Comparing antibody variants against FlhE

The target was the flagellar protein FlhE from Enterobacterales: MKRLMFMGLLLTLPLAVNATGGSWSADSTGATLSHKGVSVSSRTLNPPVAIPAGAVIQDVVWRYQLLNPAPAGLAVQLCSPNRCFWLDSANGQSAALQGESAAVPLTMSLHIPGKGVVYPPVRVVSQQVIVNYR

The starting binder was an antibody Fv: VH: QVQLVQSGAEVKKPGSSVKVSCKASGGSFETVLISWVRQAPGQGLEYLGEVEMLLSYKNYNKKFKGRVTITADKSTSTAYMELSSLRSEDTAVYYCARQSDDGEEGGFSLAYWGQGTMVTVSS VL: DVVMTQSPLSLPVTLGQPASISCRSSQSYVDPLGDSQLNWFQQRPGQSPRRLIYKVSNRDSGVPDRFSGSGSGTDFTLKISRVEAEDVGVYYCMQDTEDTATFGQGTKLEIK

In silico complex, binder last:
Amino acid sequence: MKRLMFMGLLLTLPLAVNATGGSWSADSTGATLSHKGVSVSSRTLNPPVAIPAGAVIQDVVWRYQLLNPAPAGLAVQLCSPNRCFWLDSANGQSAALQGESAAVPLTMSLHIPGKGVVYPPVRVVSQQVIVNYR
Amino acid sequence: QVQLVQSGAEVKKPGSSVKVSCKASGGSFETVLISWVRQAPGQGLEYLGEVEMLLSYKNYNKKFKGRVTITADKSTSTAYMELSSLRSEDTAVYYCARQSDDGEEGGFSLAYWGQGTMVTVSS
Amino acid sequence: DVVMTQSPLSLPVTLGQPASISCRSSQSYVDPLGDSQLNWFQQRPGQSPRRLIYKVSNRDSGVPDRFSGSGSGTDFTLKISRVEAEDVGVYYCMQDTEDTATFGQGTKLEIK
Repeated sequence: MKRLMFMGLLLTLPLAVNATGGSWSADSTGATLSHKGVSVSSRTLNPPVAIPAGAVIQDVVWRYQLLNPAPAGLAVQLCSPNRCFWLDSANGQSAALQGESAAVPLTMSLHIPGKGVVYPPVRVVSQQVIVNYR
Repeated sequence: QVQLVQSGAEVKKPGSSVKVSCKASGGSFETVLISWVRQAPGQGLEYLGEVEMLLSYKNYNKKFKGRVTITADKSTSTAYMELSSLRSEDTAVYYCARQSDDGEEGGFSLAYWGQGTMVTVSS
Repeated sequence: DVVMTQSPLSLPVTLGQPASISCRSSQSYVDPLGDSQLNWFQQRPGQSPRRLIYKVSNRDSGVPDRFSGSGSGTDFTLKISRVEAEDVGVYYCMQDTEDTATFGQGTKLEIK
């Protein structure tokens, strides 16, 4: 009975890929947006270690923090080099980059549609990603 | 280089509609505003509205009371302006215009202009 | 609603002489940084408009330095220090707000 509990953890197919799976995380300061009608991208969030050749993203966990409350209309994307998806909150999890290479950097982009100055500027004081891959 | 290329001249009857296209090239245009401005013969410039392609943001001059519809197709980098219920007073050259690539330092509005599209409304 | 009033509406000028065009806004507008979004456009005969000046006094790239803009509040001025033959056309001021853009009625510059 007690040994079956350890074997039960090996039956979780989505999370039990221990032969090829892994994760990496990165954090930095993010972008600053001071005008509507433009998009600004953060510095890259890079894998801190070598990632196995052929590894692909399964999902991404993110968090960002703003210096000031988000102004109306703020749209935030998380991007691989080939694909972006919209972040619906300051933290979350998504499979939207599933199948993209896990060995590539990610960026966050800020945008507010319209024209004029954003005051105070939107400042991402911290951004973090955790990339889960297989 | 930024280019805005508009569709050709049109002759329309009163009560019909016209749809003018503006294809943008020479850079990333998805985040910038494309504005529409018209000019009746011998008259001044009149702002109609604007669209932003990335999020389909739109803004209209209230004077046109819902007769203007401005749209965008980001897959073709093309903005459209449709004016319905045409009157003879709508005879004008219709311009599209775009904000500067450097919206922070170079000012925002109407830095680059299309060649214009003549729309003539006559019976 | 904003009304932009230009003066004069017709401006005959002798080649090489200065020209001055006034623009008055019915409502002052400044952005959150305190800048006036007041622009000037030139339209030569048969051509599309061309922006000359943005944010009151900043010349666009390729605009000759004989063009200058000034003003604050509701009163703005475009000056041409020495008019050349290529300056013939109509000049428009425009106030840009977050919601709309409003043009003046235009000033036709001609060589007399």

Binder residues carry H: for the heavy chain or L: for the light chain, and target residues have no prefix. Numbering runs sequentially along each chain and follows no antibody scheme. All structures and outcomes here were predicted, and none was checked by experiment.

The site consisted mainly of two FlhE loops, S34 to S39 and I112 to Y119, beside the strand residues W86 and H111. In the starting design, CDR-H2 lay against W86, H111, P113 and G114, while CDR-L1 covered V117 and Y119. K115 formed salt bridges with H:E50 and L:D96. On the other loop, H:T31 rested on S39 and H:Q99 hydrogen-bonded to the G37 backbone.

The first design combined H:T31R and L:E98A. The threonine had leaned on S39, and the glutamate had only grazed K36 and K115. By the score the result was about level with the start, which remained the running best. H:R31 hydrogen-bonded to S39 and Q77, L:A98 brushed K115, and H:F108 shifted from G116 to G37. The changes seemed to trade contacts of similar worth.

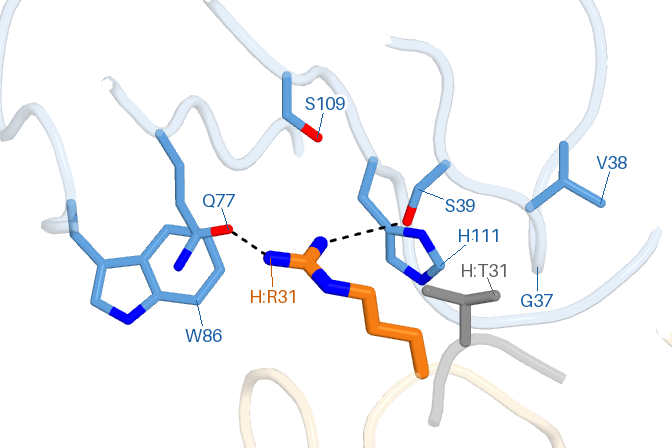
H:T31R near S39 and Q77, with the old side chain in gray, the new one in orange and target residues in blue. Here and below, any dashes link polar atoms that lie close in one sampled model; the description keeps to bonds found in a majority of the models.

Next came H:E52R and H:L54F in CDR-H2, where the glutamate had hydrogen-bonded to H111 and touched P113, and the leucine had sat against W86 and H111. This design was inferior by the score. It could not be placed reliably on FlhE, so its contacts were unknown. Reversing the charge beside H111 may have hurt, as may the added bulk.

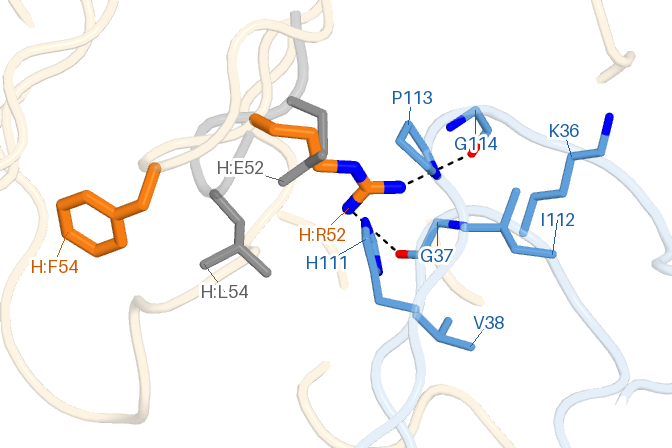
H:E52R and H:L54F with H111, P113 and G114.

L:L33W enlarged a CDR-L1 leucine lying on V117 and Y119, while L:A101T replaced a CDR-L3 alanine just within reach of K115. The score rated the pair inferior to the start, and no dependable pose emerged. Either larger side chain could have crowded this target loop.

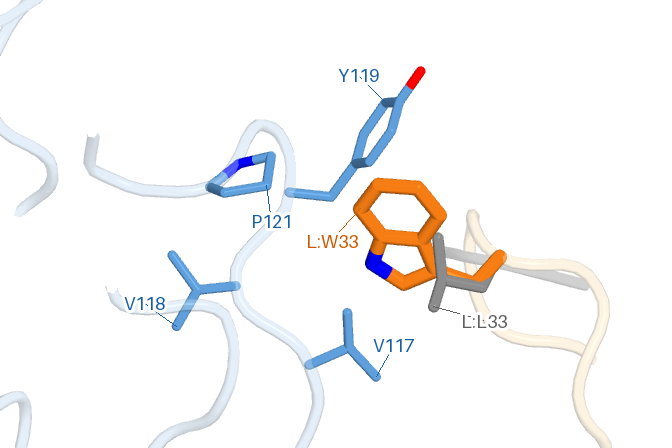
L:L33W near V117 and Y119, overlaid on the starting pose.

Another design paired H:L55I, at a contact with P113, and L:L33N, at the contact with V117 and Y119. It proved inferior, and its position on the target was uncertain. Polar asparagine would probably cover a hydrophobic patch less well than leucine, although isoleucine's branching near the backbone could also have disturbed CDR-H2.

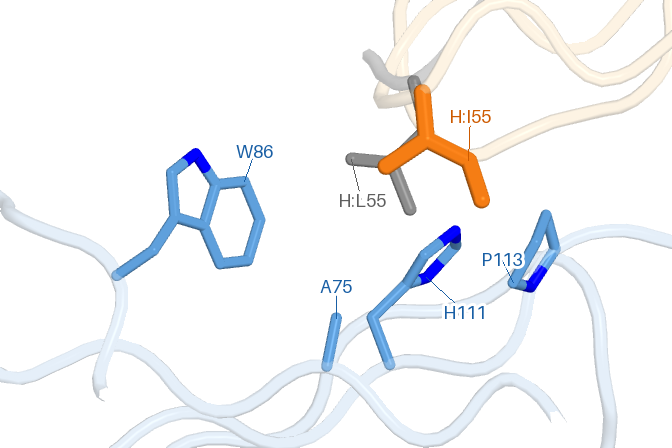
H:L55I near W86, H111 and P113, overlaid on the starting pose.

H:L54Q and H:L55N put amides in place of the neighboring leucines that met W86, H111 and P113. By the score this was inferior to the start. No trustworthy structure was available, but those target residues all offer rings, whose faces plausibly suited nonpolar partners better.

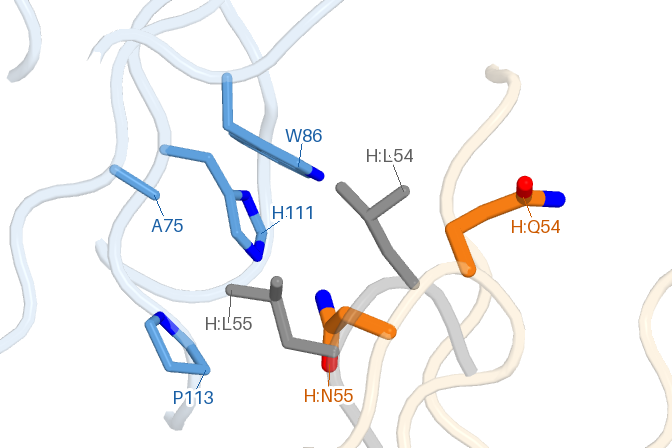
H:L54Q and H:L55N near W86, H111 and P113, overlaid on the starting pose.

H:Y57G removed a ring that lay over P113 and G114, and H:S109M changed a CDR-H3 serine with no lasting target contact. The outcome was an inferior design with an unresolved interface. Glycine may have cost packing and loosened CDR-H2, or methionine may have lacked room.

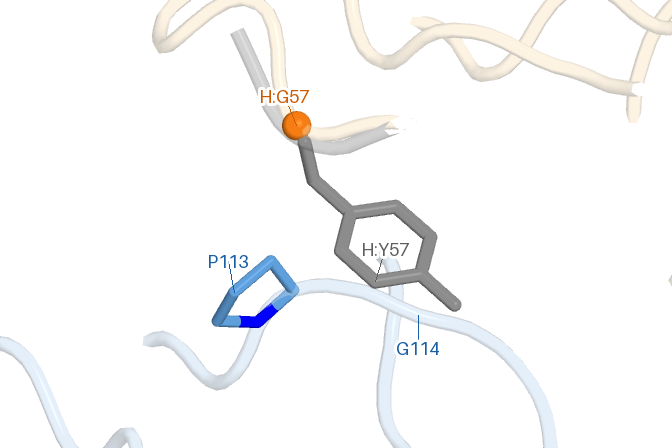
H:Y57G beside P113 and G114, overlaid on the starting pose.

The same tyrosine became aspartate in H:Y57D, alongside L:D31Y at a contact with V117. This design was far inferior by the score and had no clear placement. A charge against the nonpolar P113 ring and a bulky group beside V117 were both possible causes.

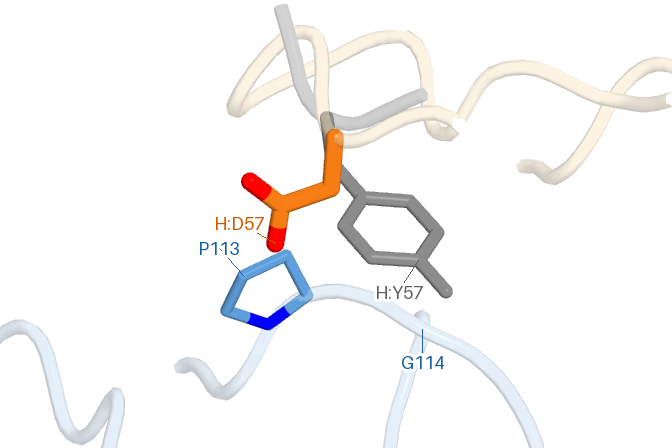
H:Y57D beside P113 and G114, overlaid on the starting pose.

H:L33W and H:F108Y altered a leucine touching G114 and K115 and a phenylalanine touching G116. Together they scored as inferior to the start. The predicted geometry was too uncertain to read, though a close approach to these target glycines may have left little space for an indole or an extra hydroxyl.

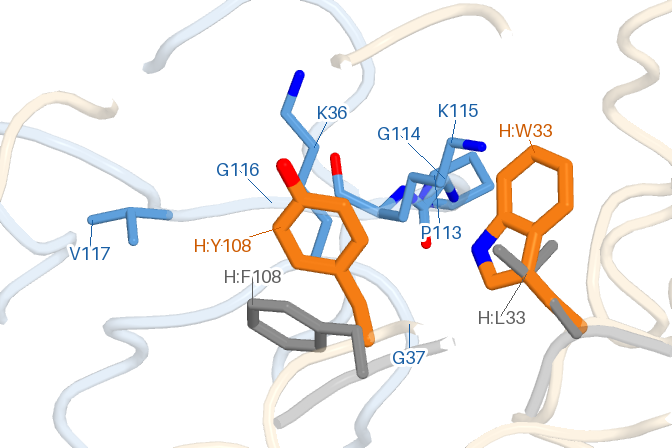
H:L33W and H:F108Y around G114, K115 and G116, overlaid on the starting pose.

H:Y57L placed leucine at the contact with P113 and G114, while H:G103P replaced a CDR-H3 glycine that skimmed H35. The design came out inferior, without a settled pose. Proline could have restricted the loop's shape, but its effect could not be separated from the loss of the tyrosine.

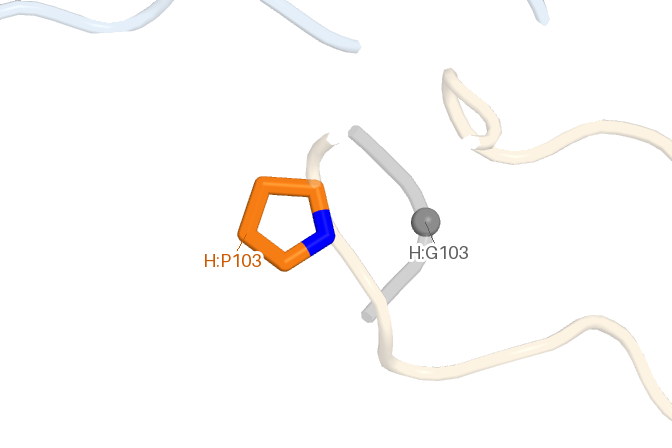
H:G103P overlaid on the starting pose, with no target residue near enough to be drawn.

In CDR-H1, H:E30N changed a glutamate with no consistent contact, and H:V32H changed a valine that scarcely reached G37. This design was superior by the score and became the running best. H:N30 settled against S39, with a hydrogen bond between their backbones. H:H32 made a similar backbone bond with G37, hydrogen-bonded to S39, and nestled against V38 and H111. Elsewhere, H:E52 gained a bond to the G114 backbone. The pair probably helped by aligning CDR-H1 along a lightly engaged loop, whose exposed backbone offered hydrogen-bond partners.

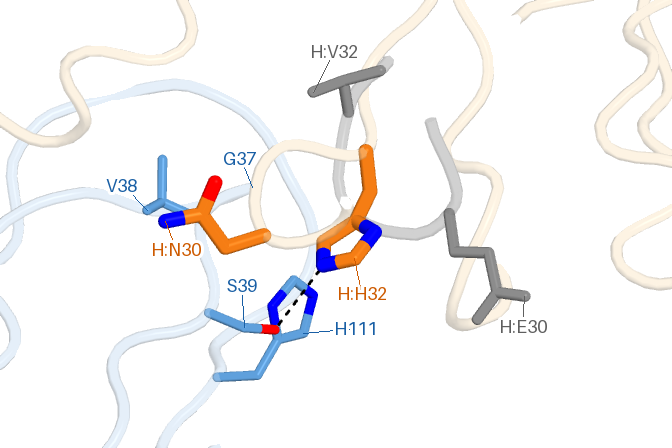
H:E30N and H:V32H with G37, V38, S39 and H111.

On that background, H:E50D shortened an acid that lay against K115 and formed a salt bridge with it, and H:G103V replaced the glycine, which now brushed V38. The score placed this design superior to the running best, and both mutations were carried forward. H:D50 kept the salt bridge but gave up the packing, while H:V103 pressed against V38. L:T100 gained a backbone hydrogen bond to K115, and H:E52 added packing with H111 but lost its G114 bond. The nonpolar contact between valines, a resettled K115, or both may have explained the gain.

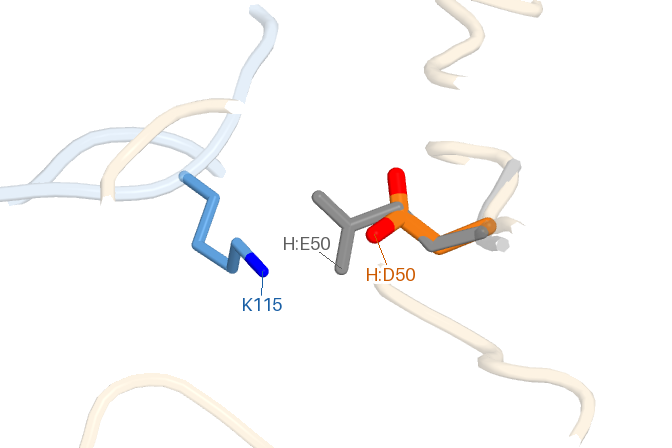
H:E50D beside K115.

L:E98V was tested alone, at a CDR-L3 glutamate that by then rested against K115. It was far inferior to the running best and gave no reliable pose. Charge alone was a doubtful explanation, since alanine had been tolerated here in the first design. Branched valine may have distorted the loop, or the glutamate may have mattered more once it sat closer to K115.

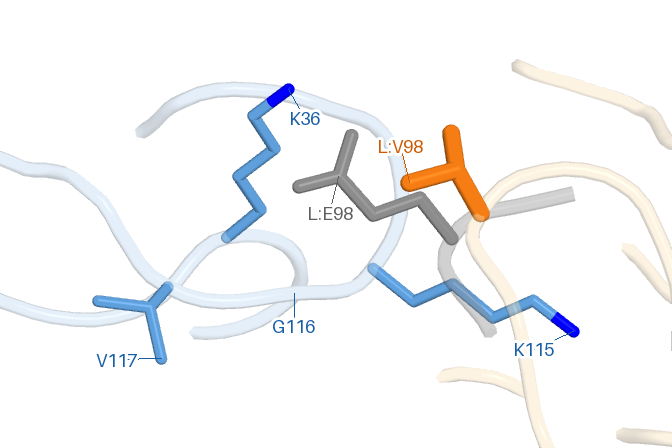
L:E98V with K36, K115, G116 and V117.

H:L54Y introduced a ring at the contact with W86 and H111, and H:S109N changed a serine now at the fringe of K115. By the score, the pair was far inferior, and its contacts could not be established. Crowding at H:L54 would fit the earlier phenylalanine result, although neither aromatic was tested alone.

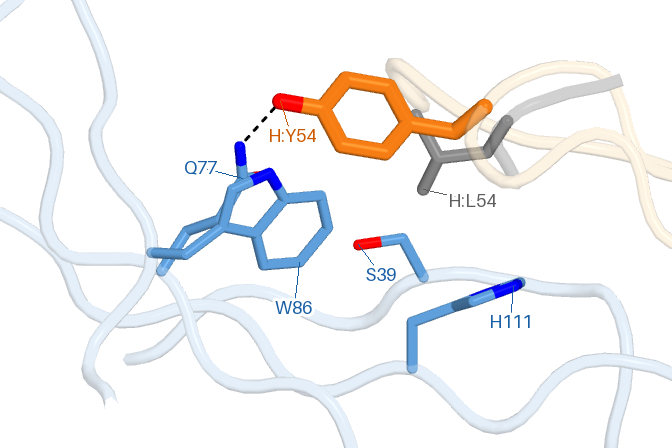
H:L54Y near W86 and H111.

The single mutation H:E52D trimmed a methylene from the acid that hydrogen-bonded to H111 and lay against H111 and P113. The design was far superior by the score and took over as the running best. H:D52 kept the H111 bond and the P113 contact and restored the bond to the G114 backbone, while H:Q99 gained one to the K36 backbone. The shorter, less flexible side chain probably held its carboxylate where it could serve both H111 and G114.

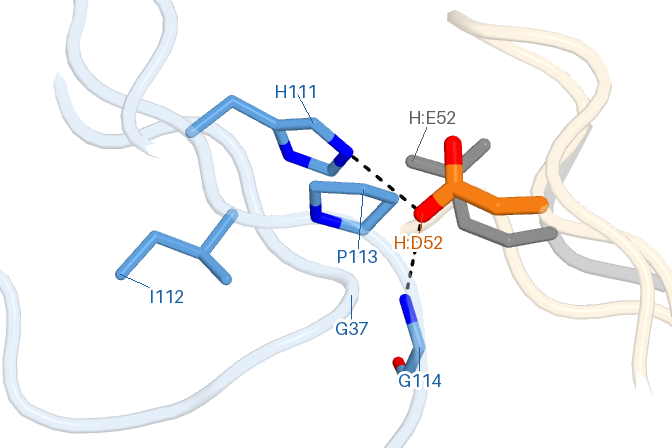
H:E52D with H111, P113 and G114.

H:N30H changed the asparagine whose backbone bonded to S39, and H:Y57V changed the tyrosine resting on P113. The score was essentially unchanged, so neither was kept. H:H30 preserved the backbone bond and H:V57 still met P113, suggesting that neither contact required the previous side chain in this background.

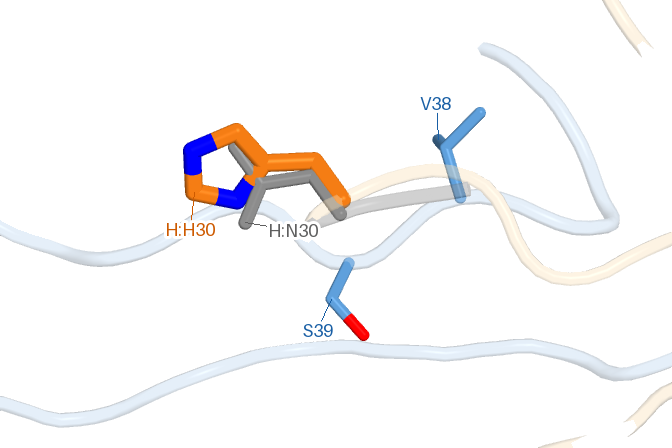
H:N30H beside V38 and S39.

The best design overall, far superior to the start by the score, carried H:E30N, H:V32H, H:E50D, H:E52D and H:G103V: VH: QVQLVQSGAEVKKPGSSVKVSCKASGGSFNTHLISWVRQAPGQGLEYLGDVDMLLSYKNYNKKFKGRVTITADKSTSTAYMELSSLRSEDTAVYYCARQSDDVEEGGFSLAYWGQGTMVTVSS VL: DVVMTQSPLSLPVTLGQPASISCRSSQSYVDPLGDSQLNWFQQRPGQSPRRLIYKVSNRDSGVPDRFSGSGSGTDFTLKISRVEAEDVGVYYCMQDTEDTATFGQGTKLEIK

Its interface was predicted with confidence and spanned both target loops.

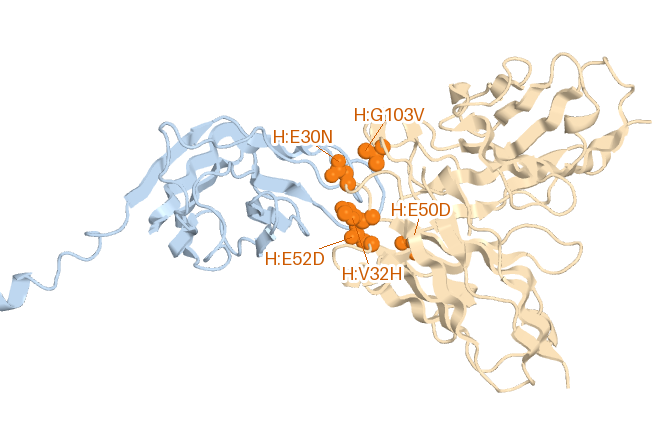
The final complex, with FlhE in pale blue, the binder in pale orange and side chains that differ from the start as orange spheres.

Against FlhE, the predictions favored a short acid at H:D52, between H111 and the G114 backbone, the only gain traced to a single mutation. Along H35 to S39, they favored backbone pairing from H:N30 and H:H32, a ring able to pack and hydrogen-bond at H:H32, and a small hydrophobic side chain at H:V103. K115 was best served by acidic and backbone partners, with a salt bridge from L:D96 and backbone hydrogen bonds from L:T97 and L:T100. H:D50 arrived in a superior design, but its salt bridge was not among the final contacts.

The predictions also favored keeping moderate hydrophobic side chains: H:L54 and H:L55 over W86, H111 and P113, H:L33 against K115, and L:L33 over V117 and Y119. Designs that made any of these aromatic or polar were inferior, as were those with arginine facing H111 in place of H:E52, proline in place of H:G103, or glycine, aspartate or leucine in place of H:Y57. Those warnings all came from paired mutations, so the clearest single change to avoid was L:E98V, beside K115.